# Mutating a minibinder against a Niabella DinB superfamily protein

The target is a DinB superfamily protein from Niabella.

Target sequence: MKRTELIAQHLIEVHEGNNWTSVAIADTISDIGWSEAFAPVPFSPNTIALLLGHIAYWNRIVAERGRGITPVIAGHNGFEVPEAGTGSWEKLKEVLFRSARELAEVIRQFDEAKLEMPVLPEHSSAYKNFQGQVEHAHYHLGQIVMIKKYLRSAG

Starting binder: MVLYEIKGKKGSIVTVIREDGELYYKIVDPQGRHYVLPANNKNRFPLLKQFTDLTPKEIQELIDFVRSQ

Backbone model:
């Protein structure tokens, strides 16, 4: 199996399930209502919704890099979501999973011979960018799990 | 839907809304981030203080409004 296929598989699995940790975004958020998704917690300025938006944003940034396009990194760093509500929460989830599938396809089509080369001039390798986004999604998933636990135990 | 609104001096906006029979504080902080807090949350005062630029008096006005509903 090609390294590009293994990385693309890992990216889908952190989002959709069946990864080594047994924790994925889809299952974690499947029972989160809109008010929980936008709920403040005392230990972070980030909500579950902000973290999902941030992951989706970086899925798209890394996909653009894999296509050879230099995206402009917004000052909000993907921590900008629409106003709180059921519609915006459902749309945010749709955007997240679509962004993961789009990135996975970019990774699958990426020339494996170029994985250890810079993804763009002056950037780290394509491998580091692609696998790094898998790591990044797991990192923020851990934060989402902790926020969820707080909301379910606090009132 | 919006039953009450207070704007803080540095750009916070807090509105009281009713959704499916329940009351919520909808918060927009000075950076434009959006939060939602059930109006009966036990920690509503300290969370409103942490996430907005509202004064304690303004926060109490929100709480008093909800209690009057």
């Amino acid at each position: 199996m090609k390294r590009t296929e293994l990385i693309a598989q890992h990216l889908i699995e952190v989002h959709e399930g069946n990864n080594w940790t047994s924790v994925a975004i889809a299952d974690t958020i499947s029972d989160i209502g809109w008010s929980e998704a936008f709920a403040p917690v005392p230990f972070s300025p980030n909500t579950i919704a902000l973290l999902l938006g941030h992951i989706a944003y970086w899925n798209r940034i890394v996909a653009e890099r894999g296509r050879g396009i230099t995206p402009v990194i917004a000052g909000h760093n993907g921590f900008e979501v629409p106003e709180a509500g059921t519609g915006s929460w459902e749309k945010l989830k749709e955007v997240l999973f679509r962004s993961a599938r789009e990135l996975a396809e970019v990774i699958r089509q990426f020339d494996e011979a170029k994985l250890e080369m810079p993804v763009l001039p002056e950037h780290s390798s394509a491998y580091k960018n692609f696998q790094g986004q898998v790591e990044h999604a797991h990192y923020h998933l851990g934060q989402i799990v902790m926020i969820k636990k707080y909301l379910r135990s606090a009132g | 839907m919006v039953l009450y609104e207070i704007k803080g001096k540095k750009g916070s906006i807090v509105t009281v809304i009713r959704e499916d029979g329940e009351l919520y504080y909808k918060i927009v902080d000075p950076q434009g981030r959006h939060y939602v807090l059930p109006a009966n949350n036990k920690n509503r005062f300290p969370l409103l203080k942490q996430f907005t630029d509202l004064t304690p008096k303004e926060i109490q006005e929100l709480i008093d409004f909800v209690r009057s509903q």

All structures and binding effects here are computed rather than measured, so they may be mistaken.

1. Problem: What does N41W, in a binder loop, do to the starting design? Solution: Predicted affinity stays about the same. Binder Asn41 has no lasting contact with the target, while tryptophan reaches target Leu151, Ala154 and Gly155. Touching this end of the target chain brings no evident benefit, and the starting design remains the running best.

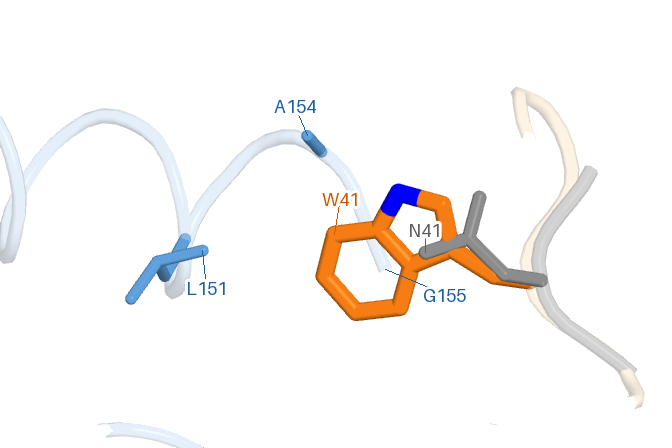
N41W beside target Leu151, Ala154 and Gly155, with the old side chain gray, the new one orange and target residues blue. Each close-up shows one of several predicted models, with close polar atoms joined by dashes; only those that persist from model to model count as bonds in the text.

2. Problem: How does L37F, on the binder's fourth strand, fare? Solution: It ranks lower. Both leucine and phenylalanine rest against target Pro40, but binder Lys26 loses its hydrogen bond to the backbone of target Ala84, and binder Leu47 leaves target Pro42. The larger ring may nudge the binder out of position.

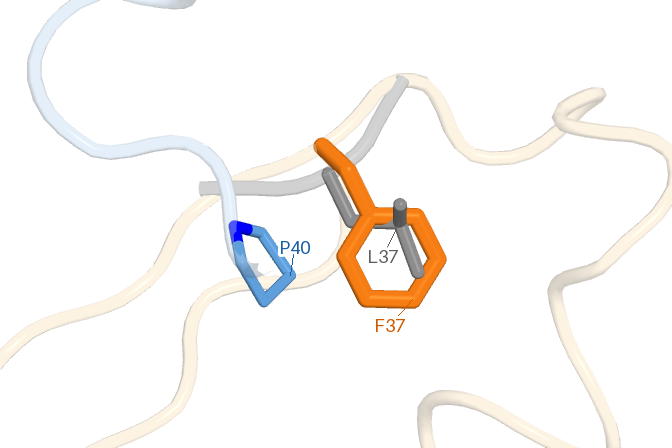
L37F next to target Pro40.

3. Problem: What happens with V36L/N41L/L47V, spread over the fourth strand, a loop and the first helix? Solution: The variant falls far behind in the prediction and cannot be placed reliably on the target. Originally, binder Val36 fits against target Trp34, Ser35 and Phe38, and binder Leu47 against target Pro42. Both replacements are still hydrophobic, so shape may matter, though no single mutation can be blamed.

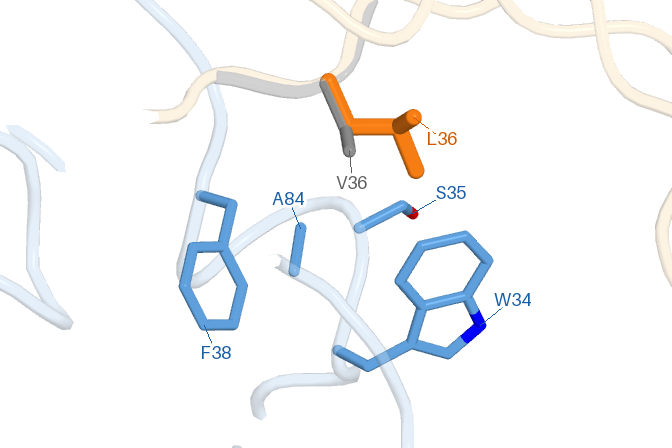
V36L overlaid on the earlier design's pose, with target Trp34, Ser35, Phe38 and Ala84.

4. Problem: What is the effect of Q50F in the first helix? Solution: Predicted affinity decreases sharply. Binder Gln50 lies against target Pro42 and hydrogen-bonds to its backbone. A phenylalanine side chain is bulkier and cannot make that bond, which may be why no dependable binding arrangement emerges.

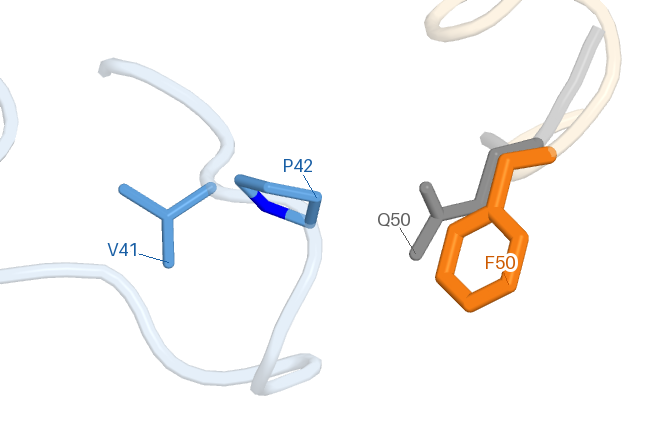
Q50F with target Val41 and Pro42.

5. Problem: How does L47S, in the same helix, compare with the running best? Solution: It ranks far lower. Binder Leu47 covers target Pro42, whereas the small, polar serine keeps no stable contact. A new hydrogen bond from binder Lys42 to the backbone of target Gly155 does not compensate, suggesting that the proline needs a nonpolar partner.

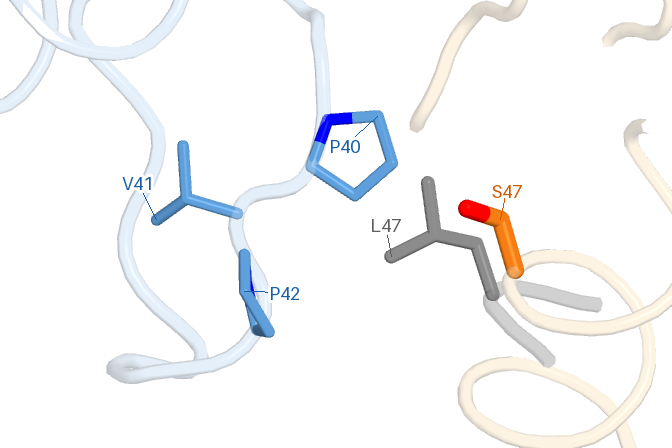
L47S near target Pro40, Val41 and Pro42.

6. Problem: Where does Y24H/V36P/L47A land? Solution: It comes out far behind, with no trustworthy predicted pose. In the running best, binder Tyr24 on the third strand meets target Trp34 and Ser35, and binder Val36 shares a backbone hydrogen bond with target Phe38. Proline lacks an amide hydrogen and could disrupt that pairing, while alanine offers target Pro42 less surface than binder Leu47 does. These effects cannot be separated here.

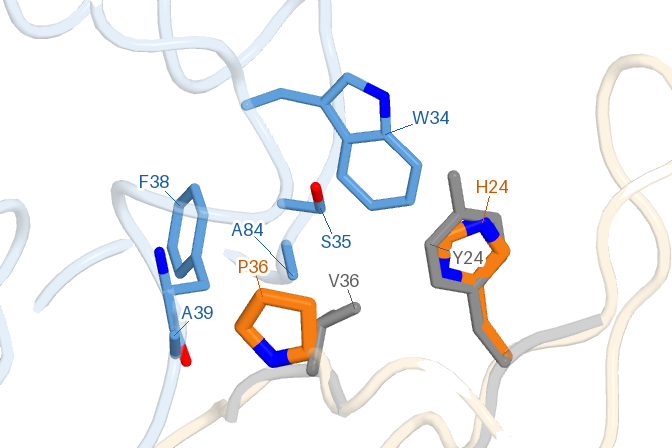
V36P and Y24H overlaid on the earlier design's pose, near target Trp34, Ser35 and Phe38.

7. Problem: What follows from F51S in the first helix? Solution: It is expected to hurt badly. Binder Phe51 sits against target Pro40 and Val41, but serine only grazes Pro40. Binder Leu47 picks up contact with that proline, and binder Gln50 switches its hydrogen bond from the backbone of target Pro42 to that of Val41. This rearrangement apparently cannot replace the ring's broad nonpolar face.

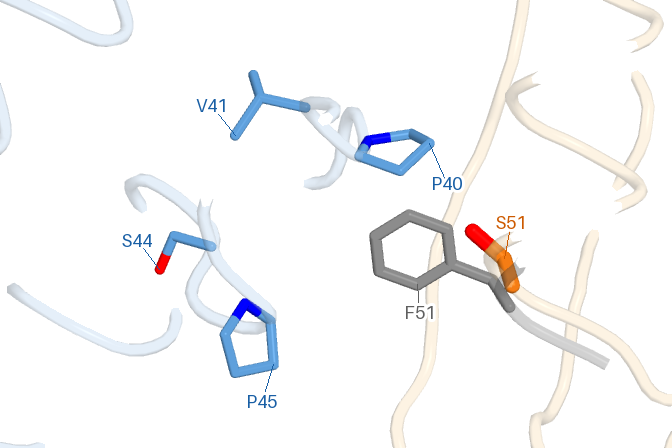
F51S with target Pro40, Val41, Ser44 and Pro45.

8. Problem: Does R33F, on the fourth strand, change the ranking? Solution: It ranks about level and is not kept. Binder Arg33 only brushes target Pro45 and Leu50, while phenylalanine settles against target Leu50 and Phe79. The hydrophobic match looks reasonable, and the contacts do not explain why it earns nothing.

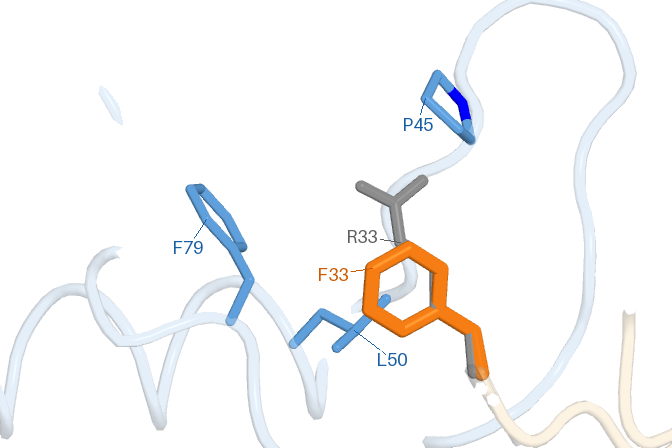
R33F beside target Pro45, Leu50 and Phe79.

9. Problem: What does Y24I/K26R/R33I do across the third and fourth strands? Solution: Predicted affinity decreases greatly. Binder Ile24 keeps tyrosine's contact with target Trp34 but loses Ser35, and binder Ile33 just skims target Leu50. Binder Arg26 retains the hydrogen bond to the backbone of target Ala84 and adds a salt bridge with target Glu83. Losing the tyrosine may outweigh that charge pair, but the mutations are not tested separately.

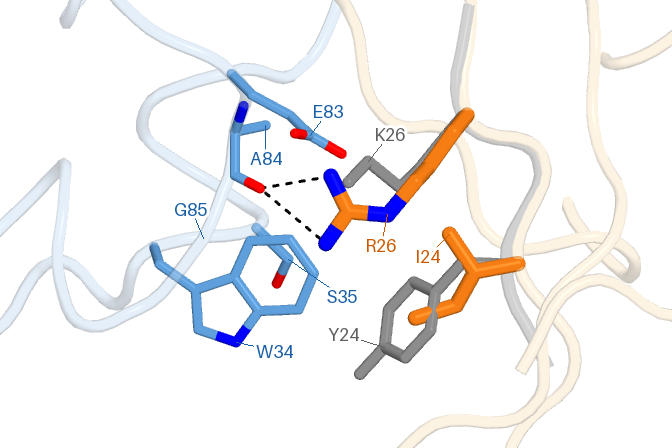
K26R and Y24I with target Trp34, Ser35, Glu83 and Ala84.

10. Problem: How does the binder respond to R33Q/Y35L/F51Y? Solution: It ranks far lower, and its placement becomes uncertain. Binder Arg33 has little contact to lose, but Tyr35, on the same strand, lies against target Pro40 and Thr47 and hydrogen-bonds to the backbone of Pro45. Leucine cannot supply that bond, and F51Y adds a hydroxyl to the ring facing target Pro40 and Val41. Any of the three could contribute.

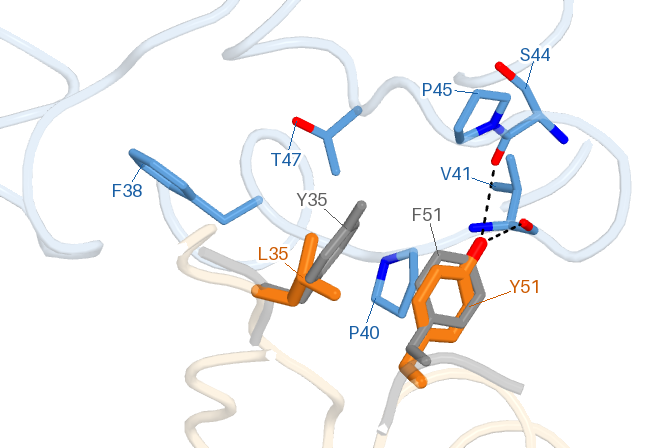
F51Y and Y35L near target Pro40, Val41, Pro45 and Thr47.

11. Problem: What about N41Q in the loop? Solution: The prediction is essentially unchanged. Glutamine extends the amide side chain by one carbon, but like binder Asn41 it finds no regular partner on the target. The starting design is still the running best.

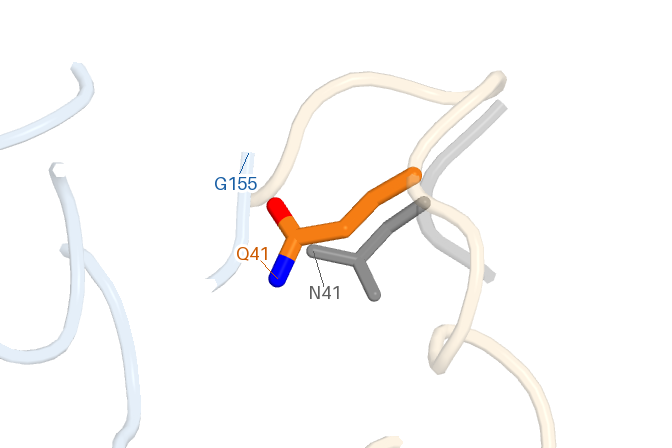
N41Q with target Gly155.

12. Problem: What comes of R18E/P30I/P38A, in the second strand, a loop and the fourth strand? Solution: Predicted affinity increases, and all three mutations enter the running best. None of these binder positions holds a steady contact with the target before or after, so direct contacts do not explain the gain. Removing prolines or reversing a charge might help the binder's sheet adopt a suitable shape, but no one mutation can take the credit.

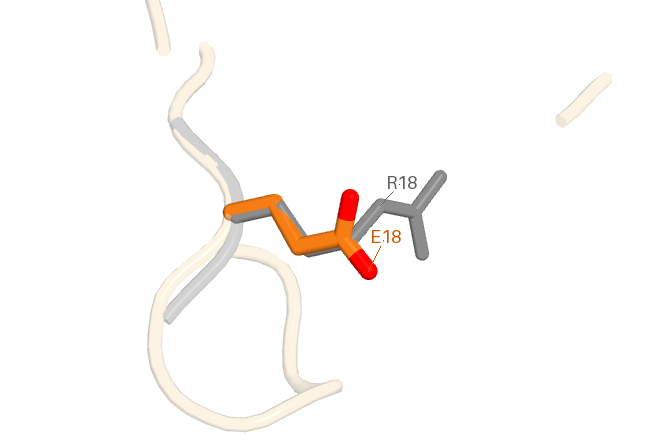
R18E, with no target residue close enough to draw.

13. Problem: How does R33D/Q50Y/F51V perform on this new background? Solution: It is expected to hurt severely, leaving no credible docked arrangement. In the running best, binder Arg33 now hydrogen-bonds to target Asn46, while binder Gln50 and Phe51 hold target Pro40 through Pro42. Reversing the charge, replacing the amide and removing the ring could each disturb those interactions.

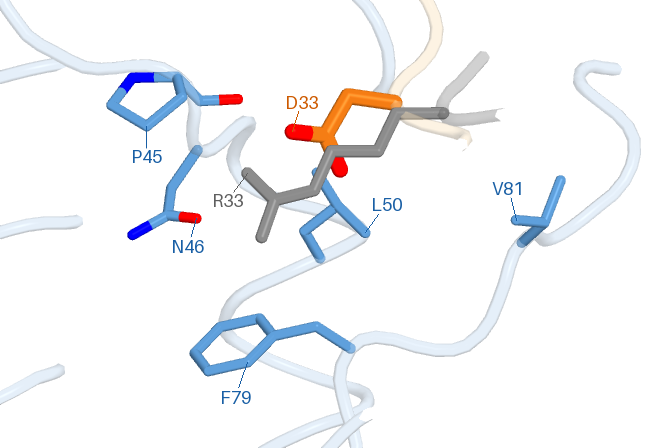
R33D overlaid on the earlier design's pose, with target Pro45, Asn46, Leu50, Phe79 and Val81.

14. Problem: What does L37D do on the fourth strand? Solution: It comes out far behind in the prediction. Aspartate still touches target Pro40, as binder Leu37 does, and binder Val36 even gains contact with target Ala84. The likely cost is partly burying a negative charge against a proline ring that offers it no polar partner.

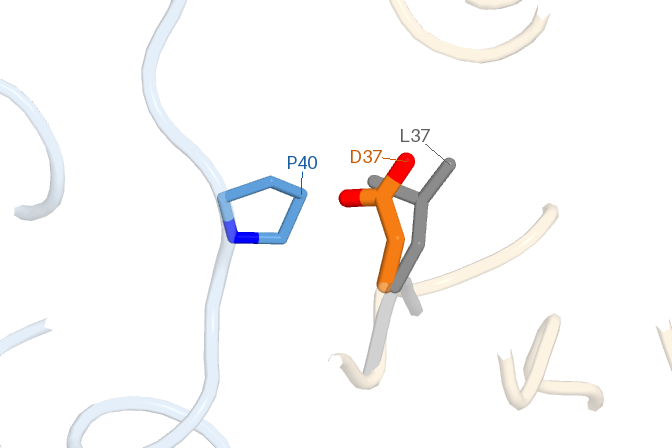
L37D next to target Pro40.

15. Problem: And V36N, one position earlier? Solution: Predicted affinity decreases. Asparagine preserves the backbone hydrogen bond with target Phe38 and the contacts with Trp34 and Phe38, but both it and binder Tyr24 lose touch with target Ser35. Valine, nonpolar and well suited to strands, probably fits this aromatic patch better than an amide does.

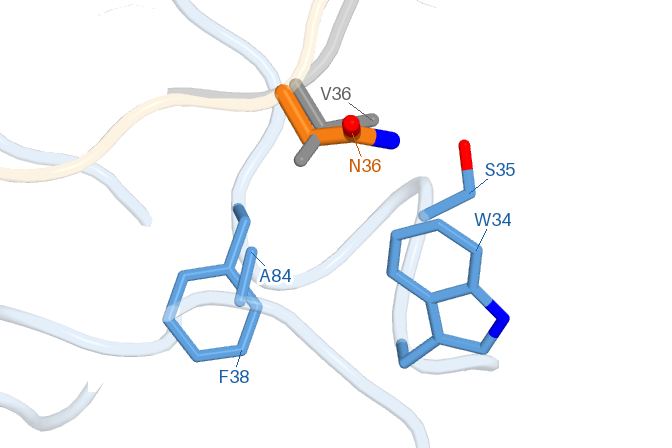
V36N with target Trp34, Ser35, Phe38 and Ala84.

16. Problem: How does H34S, on the same strand, rank? Solution: It roughly ties with the running best and is not carried forward. Binder His34 leans on target Pro82, whereas serine makes only glancing contact with target Phe38, Glu83 and Ala84. The histidine ring therefore seems to contribute little.

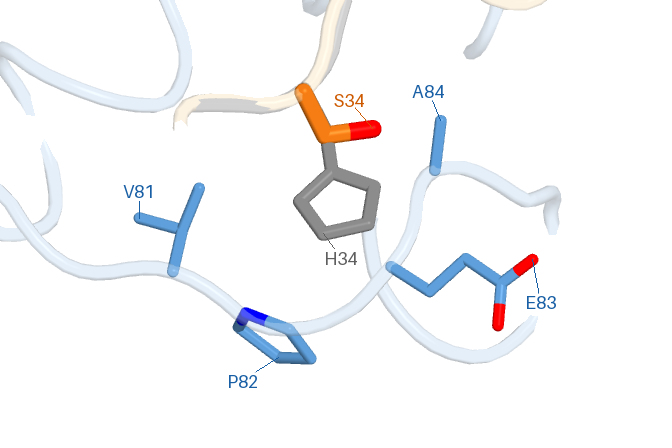
H34S beside target Val81, Pro82, Glu83 and Ala84.

17. Problem: What is the result of I6L/I30P/D64S, in the first strand, a loop and the second helix? Solution: Predicted affinity holds about steady, and the running best stays as it is. Neither the old nor the new residues engage the target consistently. Binder Pro30 returns without an evident penalty, hinting that Ile30 is not essential to the gain in step 12, although the accompanying mutations could mask an effect.

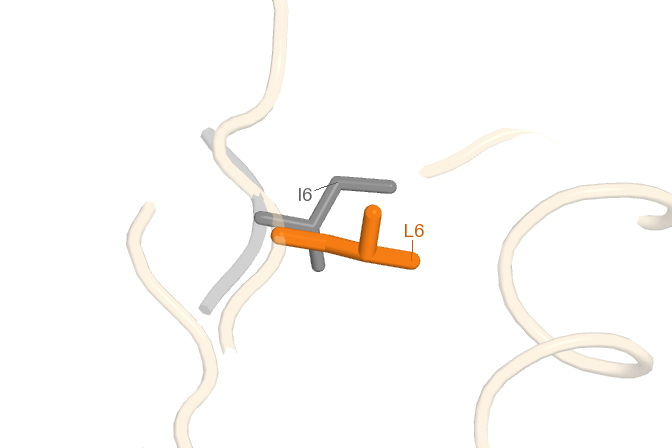
I6L, with no target residue near enough to be shown.

18. Problem: What happens with Y35Q on the fourth strand? Solution: The design ranks far lower. Binder Tyr35 contacts target Pro40, Pro45 and Thr47 and hydrogen-bonds to the Pro45 backbone, while glutamine retains only the Pro40 contact. Elsewhere, binder Arg33 gains contact with target Leu50, binder Leu47 meets target Pro40, and binder Asn43 hydrogen-bonds to target Tyr150. These additions apparently cannot stand in for tyrosine's ring and hydroxyl.

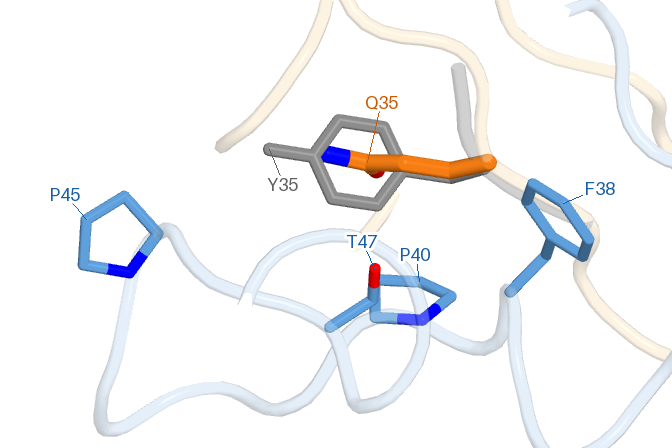
Y35Q with target Phe38, Pro40, Pro45 and Thr47.

19. Problem: How does D29N, on the third strand, fare? Solution: It comes out ahead in the prediction and joins the running best. Neither binder Asp29 nor Asn29 has a persistent target contact, but binder Arg33 now rests against target Leu50. Removing a nearby negative charge may free the arginine to turn toward the target. That is tentative, since R33F also reaches Leu50 without a gain.

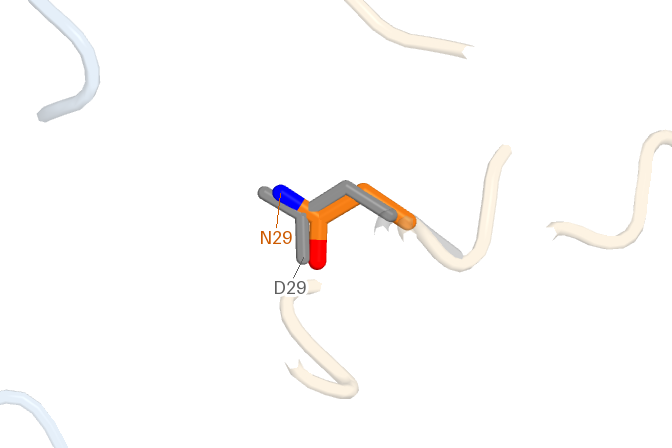
D29N, with no target residue within drawing range.

The best design overall carries R18E/D29N/P30I/P38A, from steps 12 and 19. It ranks higher than the starting design, and its interface is predicted with confidence.

Final binder: MVLYEIKGKKGSIVTVIEEDGELYYKIVNIQGRHYVLAANNKNRFPLLKQFTDLTPKEIQELIDFVRSQ

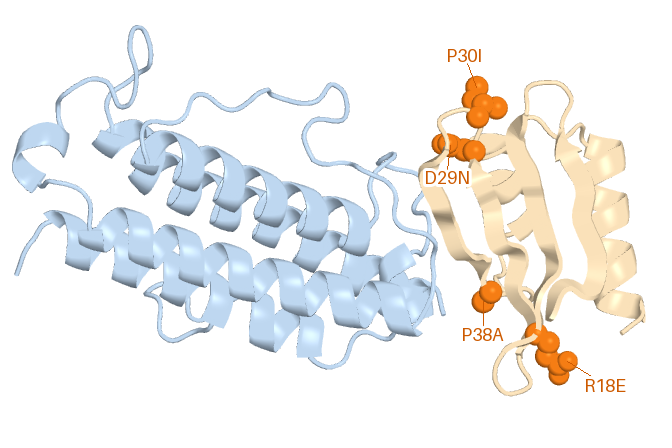
The whole final complex, with the target pale blue, the binder pale orange and side chains that differ from the start as orange spheres.

The predictions favor a binder that surrounds the target's proline-rich loop from Pro40 to Thr47. Binder Tyr35 supplies a ring against target Pro40 and a hydrogen bond to the Pro45 backbone. Binder Leu37, Leu47 and Phe51 provide nonpolar cover for target Pro40, Val41 and Pro42, and binder Gln50 adds an amide that bonds to the Pro42 backbone. Alongside, a compact, branched valine is preferred at binder position 36, pairing its backbone with target Phe38 and touching Trp34.

Binder Glu19 and Tyr24 also meet target Trp34 in the final model, and binder Lys26 forms a salt bridge with target Glu83, but no step isolates their value. Binder positions 33, 34 and 41 look more tolerant, since the single mutations tried there leave the ranking about level.

The predictions disfavor serine at binder positions 47 and 51, glutamine at 35, asparagine at 36, a negative charge or a larger ring at 37, and phenylalanine at 50. Extra contacts at the edges do not make up for such changes. What they favor is keeping the central side chains intact and adjusting the supporting scaffold, where the gains in predicted affinity come from residues that make no steady contact with the target.